Scientist: The target is a flavodoxin-like domain-containing protein from the Asgard group of archaea.

Target sequence: MKILITYYSLSGNTEKIATHMKNALENYEVELIKIENLDSSLIKDYDLVLLGSGVYAGSVHKSVKKLIKNIEVFPPKFALFDTHSSEDAAHHKDAFKKIKKTILGNNCEIVGEFDCLGENKGISEQKQLEQIKNLPEDKQKEAKKQLKRIKGHPNEEDLKKAMEFVRSLI

Starting minibinder: GRSRRIRRLARRARRVRTPAELVSLAQEIMEDSRRNDDDDDDDDNIYEDVLELAEDDGEFNPEFRIAFDFLYNIFSSRQ

This is the structural model for those sequences.
Amino acid sequence: MKILITYYSLSGNTEKIATHMKNALENYEVELIKIENLDSSLIKDYDLVLLGSGVYAGSVHKSVKKLIKNIEVFPPKFALFDTHSSEDAAHHKDAFKKIKKTILGNNCEIVGEFDCLGENKGISEQKQLEQIKNLPEDKQKEAKKQLKRIKGHPNEEDLKKAMEFVRSLI
Amino acid sequence: GRSRRIRRLARRARRVRTPAELVSLAQEIMEDSRRNDDDDDDDDNIYEDVLELAEDDGEFNPEFRIAFDFLYNIFSSRQ
């Protein structure tokens, strides 16, 4: 069984998850490739593709959409994963909606989906608090609560769950 | 049309320099998405298209993409 893990990661949250997924599959032929470095013509050579992205404004990154659009010969199986910054499932549950339509429309199987929280890496907490001060007061309280909730994610529990998830696919 | 709105917002995104401007922009994009979200085939939110166009010029600060996403979630929350 030959496995590809490919992903888009802006600040490293999704990359951290993908790296631990690879480590959980040490007895398998697994390639870990950033989506910007992936040649889409080679995707047909894998039995299972783990496709990941951060969620940005409720959607996966455009590079994921571009990859799926450019696949000429689809692999038989996909699993999907994302990292996001919201406890409200409505903000991320449809992130792969169009991707799933295309995958299923090409007779592929989606064998699983995984998601977890990710903190806002790449921007200081001080800068985020300054941005929050410019929100209406009721939104300021919600924003501070959310910032606290995502702090430290992906954490050790998230990584353990990601590893358990990928082991369950094989 | 939609393309004109995306180009206008992307130009504005490239000029954002203050937290207040960033919050104002995120709020405007969220309100625009709510008003124009009727097509199932094109019901993608406008945020990603705006950010992608702004980033194509190579001068858009990646830090602001992270901040946009956070603010988008806050403005879109109905919890």

Where does the binder sit?

Colleague: Mainly its fourth helix lies across target loops around Ala57, Ser85 and Ile123, reaching the helices bearing Gln131 and Ala143. All structures and binding changes here are computed, not measured. Each mutant is compared with the incumbent, the best design so far, and its edits carry forward only if it does better.

Scientist: What about D42N with E52T? Loop residue Asp42 grazes target Lys98, while Glu52 in helix 3 touches Lys62 and forms a salt bridge with Lys66.

Colleague: The modelled interface holds steady. Asn42 still grazes Lys98 and Thr52 keeps Lys62, so the lost bridge seems dispensable.

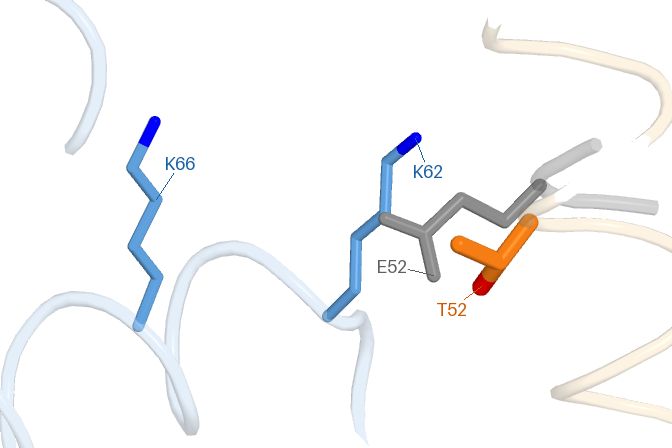
E52T beside target Lys62 and Lys66, with the old side chain gray, the new one orange and target residues blue. These views use one predicted model apiece and draw its polar contacts as dashes; the text counts only contacts that most of the models share.

Scientist: And E52Q, E63D and I74L? In helix 4, Glu63 touches target Ile123 and pairs with Lys127; Ile74 nestles against Lys139, Glu142, Ala143 and Gln146.

Colleague: The modelled interface deteriorates. No reliable pose emerges, so contacts cannot tell us why.

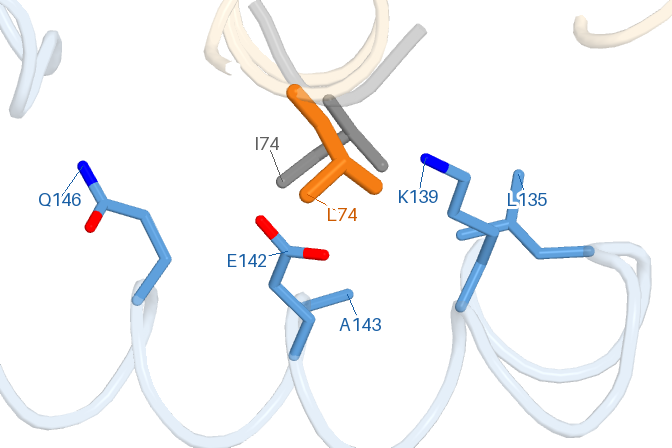
I74L near target Lys139, Glu142 and Ala143.

Scientist: Y47L, I66V and S76A? Tyr47 in helix 3 touches target Ala57. In helix 4, Ile66 meets Leu10, Asn120 and Gly122, and Ser76 brushes His91.

Colleague: Little changes. Leu47 and Ala76 keep those contacts, and Val66 trades Gly122 for Ile123. Smaller side chains apparently suffice.

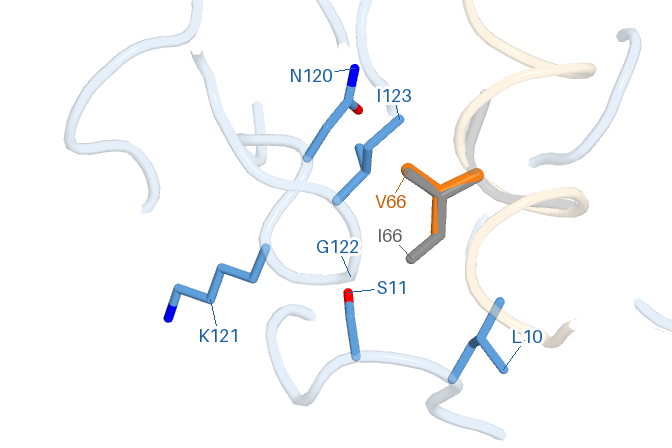
I66V near target Leu10, Asn120 and Ile123.

Scientist: N45Q with Y72L? Loop residue Asn45 hydrogen-bonds to target Ala57's backbone, and Tyr72 in helix 4 rests against the same alanine.

Colleague: It comes out about even. Leu72 hardly reaches Ala57, but Gln45 bonds to target Lys65, perhaps compensating.

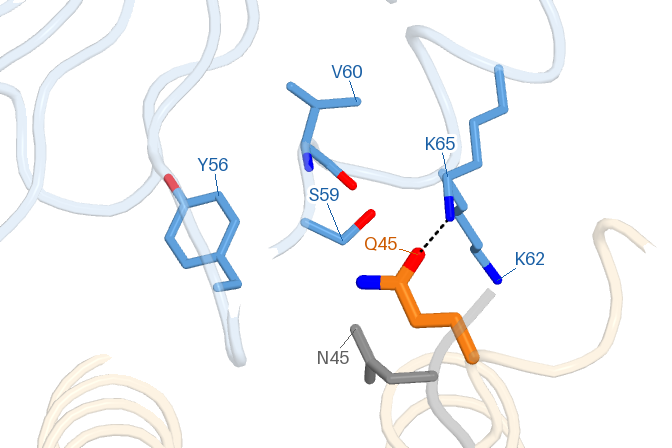
N45Q near target Lys65, with the old binder overlaid on the new pose.

Scientist: A20E and E63L? Ala20 in helix 2 skims target Asn134; Glu63 has its Lys127 salt bridge.

Colleague: The modelled interface is much the same. Glu20 stays peripheral and Leu63 touches Gly122 instead, suggesting this bridge is also optional.

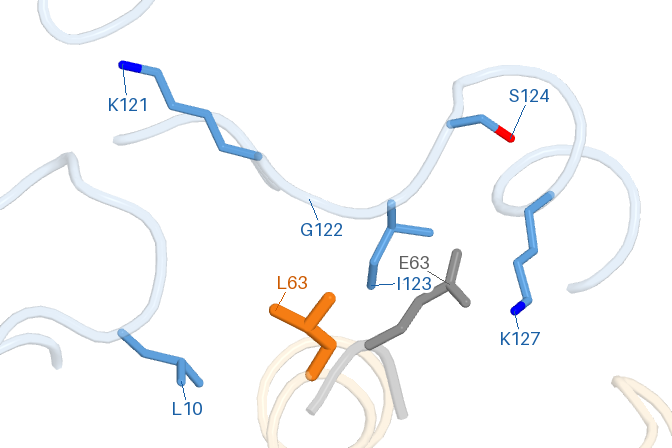
E63L near target Gly122 and Lys127.

Scientist: P19S, I74W and S77L? Pro19 in helix 2 touches target Glu130 and Gln131, Ile74 sits by Ala143, and Ser77 in helix 4 hydrogen-bonds to Glu142.

Colleague: Here the modelled interface deteriorates. Ser19 keeps only Gln131, Trp74 exchanges Gln146 for Leu135, and Leu77 moves to His91. Hydrogen bonds to Glu142, Lys139 and Ser85 vanish. Tryptophan's bulk may disturb the helix's seating, though it isn't tested alone.

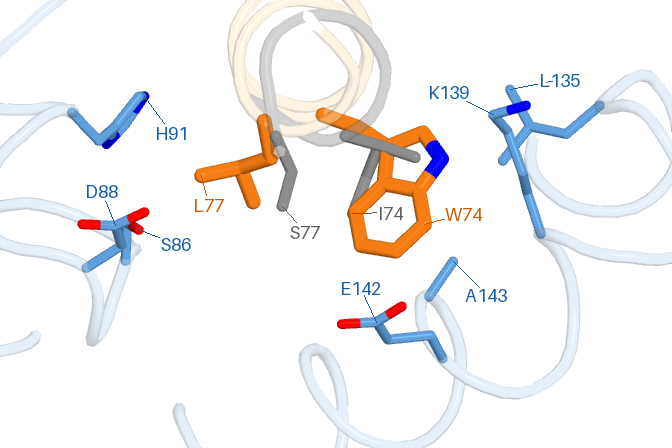
I74W and S77L near target His91, Leu135 and Glu142.

Scientist: P19N with R78H? Pro19 has those same partners, and Arg78 in the tail grazes target Asp88.

Colleague: There is no clear change. Asn19 keeps Gln131 and His78 has no stable partner, so neither lost contact looks essential.

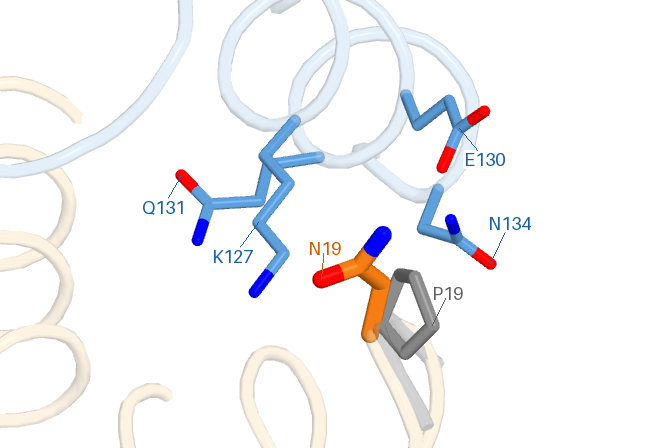
P19N beside target Glu130 and Gln131.

Scientist: E48F and Y72I? Glu48 in helix 3 lies against target Lys62, and Tyr72 against Ala57.

Colleague: The modelled interface stays level. Phe48 adds Tyr56 and His61, and Ile72 keeps Ala57. Binder Asn45 loses its hydrogen bond, possibly offsetting the extra packing.

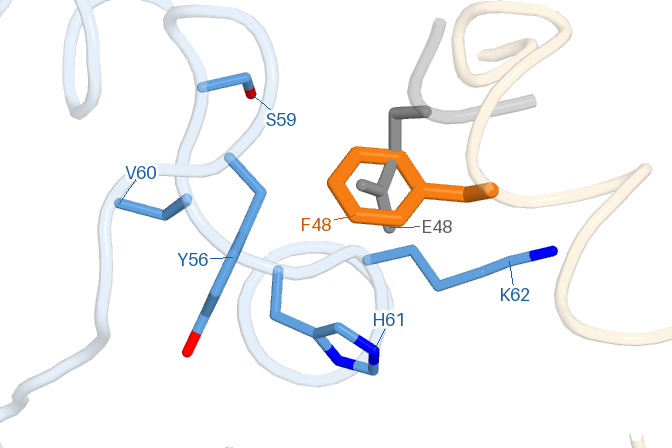
E48F near target Tyr56, His61 and Lys62.

Scientist: R65H with A67M, both in helix 4? Arg65 leans on target Leu10, while Ala67 scarcely reaches Ile123 and Gln131.

Colleague: The modelled interface improves, making this the incumbent. His65 eases away from Leu10, while Met67 reaches Asn120, Ile123, Gln128 and Gln131. Its long, flexible side chain plausibly fills space alanine leaves empty, although either edit could contribute.

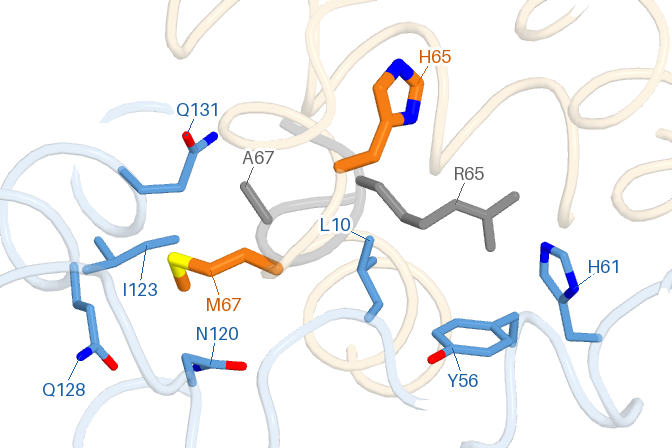
A67M and R65H near target Leu10, Ile123, Gln128 and Gln131.

Scientist: E48A, D69N and Q79N? Glu48 now touches target Lys62 and pairs with Lys65. Asp69 in helix 4 touches Tyr56 and hydrogen-bonds to Ser85 and Ala57's backbone. Terminal Gln79 brushes Glu142.

Colleague: All three carry forward, as the modelled interface improves. Ala48 makes only light contact and Asn79 nothing steady. Asn69 keeps Tyr56 and bonds to the backbones of Val55 and Ala57. A neutral amide can donate hydrogen bonds and is cheaper to bury than a carboxylate, which may help, but the credit can't be divided.

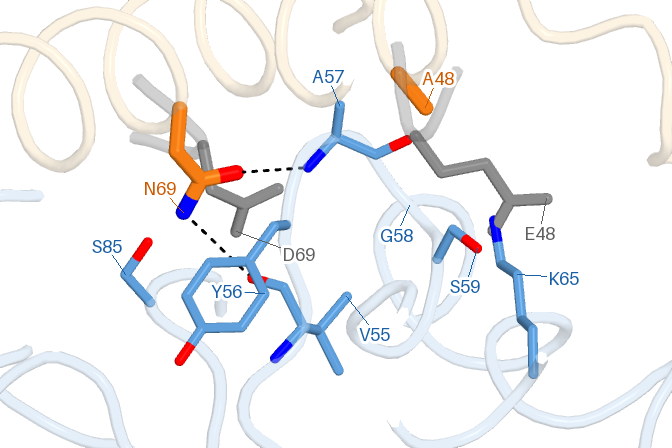
D69N and E48A near target Val55, Tyr56, Ala57 and Lys65.

Scientist: F60Y, E63A and I74V? Loop residue Phe60 touches target Leu10, Glu63 meets Ile123 and Lys127, and Ile74 contacts Leu135, Lys139 and Ala143.

Colleague: With these, the modelled interface deteriorates. Tyr60 keeps Leu10, Ala63 loses the salt bridge, and Val74 loses Leu135. Since E63L drops that bridge harmlessly, I suspect valine underfills its niche.

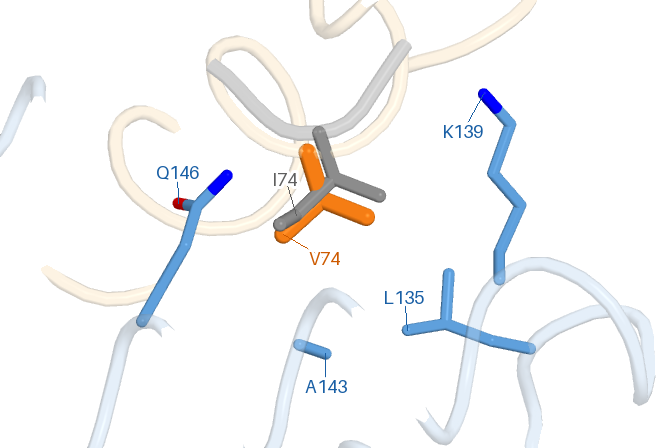
I74V near target Leu135, Lys139 and Ala143.

Scientist: E52D alone? Glu52 currently touches target Lys62 and pairs with Lys65.

Colleague: It makes no real difference. Asp52 keeps both contacts, probably because flexible lysines accommodate a shorter acid.

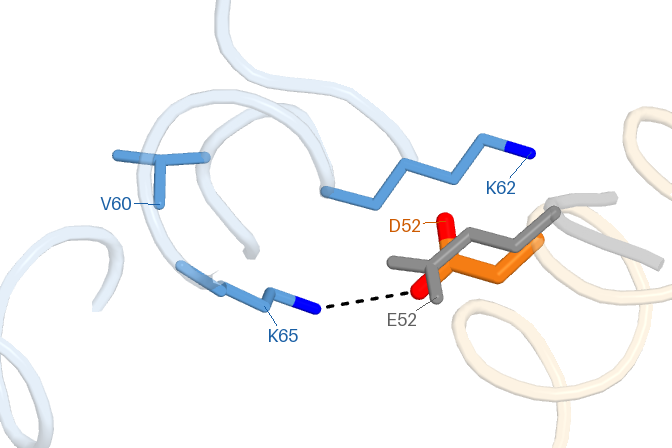
E52D beside target Lys62 and Lys65.

Scientist: F60L with N73I? Phe60 touches target Leu10; Asn73 in helix 4 hydrogen-bonds to Ser85 and touches Ser86 and His91.

Colleague: The modelled interface improves, and both join the incumbent. Leu60 has no lasting contact, while Ile73 lies against Ser85, Ser86 and His91. Snug nonpolar packing may outweigh the hydrogen bond, though neither edit is isolated. Binder Asn69 also loses its Val55 bond, so that seems unnecessary.

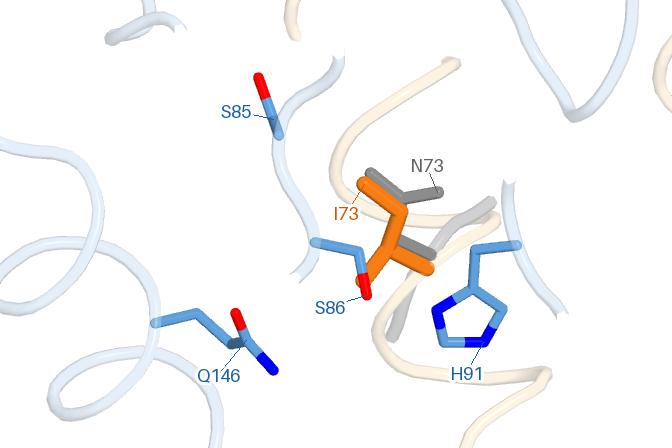
N73I beside target Ser85, Ser86 and His91.

Scientist: Y47W? Tyr47 now only grazes target Ala57.

Colleague: We have a new incumbent: the modelled interface improves. Yet Trp47 also only grazes Ala57. Binder Asp41 gains a backbone hydrogen bond to target Lys97, but the contacts don't really explain the result.

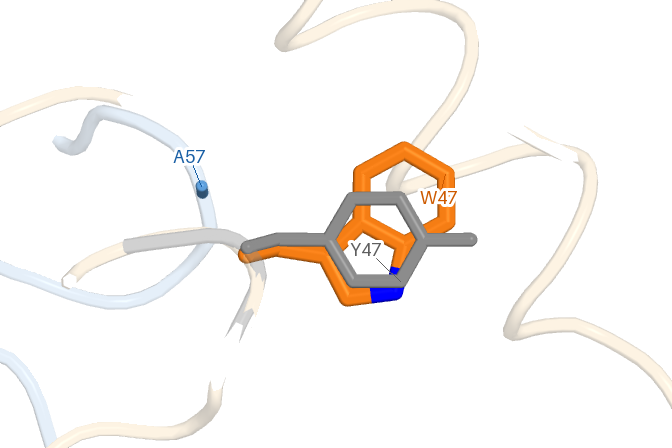
Y47W near target Ala57.

Scientist: L71R? Leu71 in helix 4 sits against target Gln131 and Leu135.

Colleague: The modelled interface deteriorates. Arg71 hydrogen-bonds to Gln131 but leaves Leu135, and binder Pro19, Leu22 and Val23 each lose a contact. A long, charged side chain likely disrupts the nonpolar patch shared by helices 2 and 4.

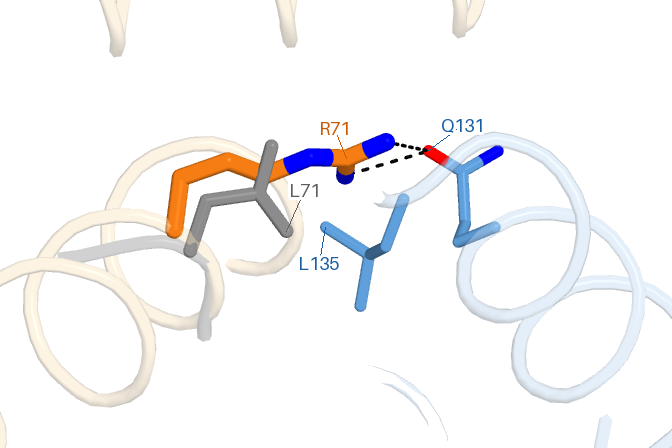
L71R beside target Gln131 and Leu135.

Scientist: Q27R and E59G? Gln27 in helix 2 skims target Pro136; loop residue Glu59 has no regular partner.

Colleague: This time the modelled interface deteriorates. Gly59 stays clear of the target. Arg27 settles on Pro136 while binder Phe75 loses it, and binder Leu22 and Met67 each shed a contact. Arginine may compete for space, or glycine may loosen the loop.

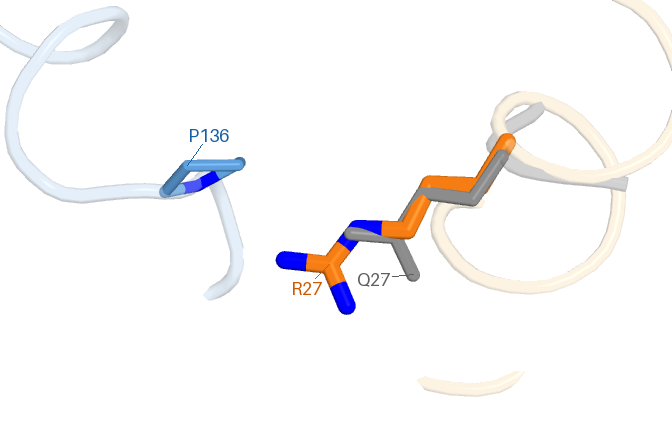
Q27R beside target Pro136.

Scientist: D49E with R78P? Neither Asp49 in helix 3 nor Arg78 holds a steady target contact.

Colleague: The modelled interface is essentially unchanged. Glu49 stays free and Pro78 just brushes Asp88, as suits peripheral positions.

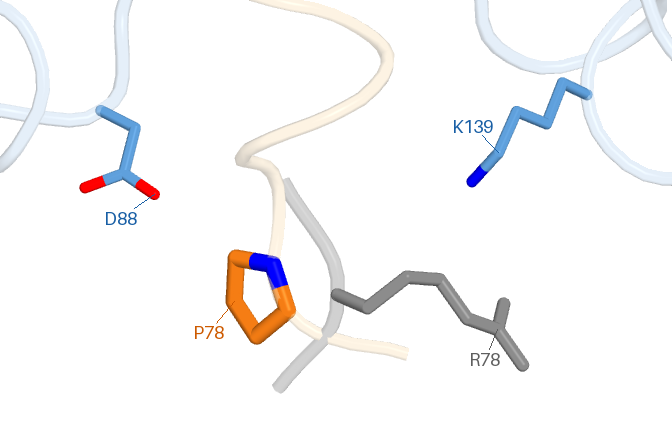
R78P near target Asp88 and Lys139.

Scientist: Which design is best overall?

Colleague: The incumbent carrying Y47W, E48A, F60L, R65H, A67M, D69N, N73I and Q79N. Its modelled interface is confident and improves greatly on the start.

Final sequence: GRSRRIRRLARRARRVRTPAELVSLAQEIMEDSRRNDDDDDDDDNIWADVLELAEDDGELNPEFHIMFNFLYIIFSSRN

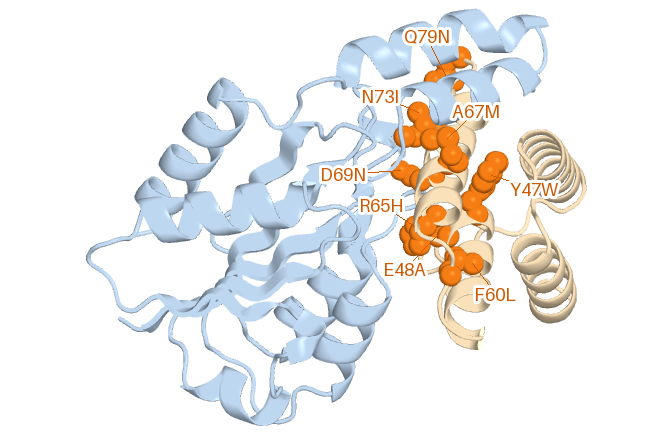
The final complex, with the target pale blue, the binder pale orange and changed side chains as orange spheres.

Scientist: So what does this target want?

Colleague: The predictions favor a largely nonpolar face on binder helix 4: Met67 against target Ile123 and Gln128, Phe70 against Ile132, Leu71 and Phe75 against Leu135, Ile73 against Ser85 and His91, and Ile74 against Ala143. Helix 2 supports it, and neutral Asn69 bonds to target Ala57's backbone. Several of these preferences rest on combined edits, and Phe70 and Phe75 on contacts alone. Tryptophan is favored at binder position 47, for unclear reasons. Binder acids meet the target's rim lysines, but the bridges from positions 52 and 63 seem individually expendable.

The predictions argue against arginine at binder position 71 and, less firmly, Q27R with E59G. They also favor leaving Ile74 alone: every mutant replacing it fares worse, though always with other edits present.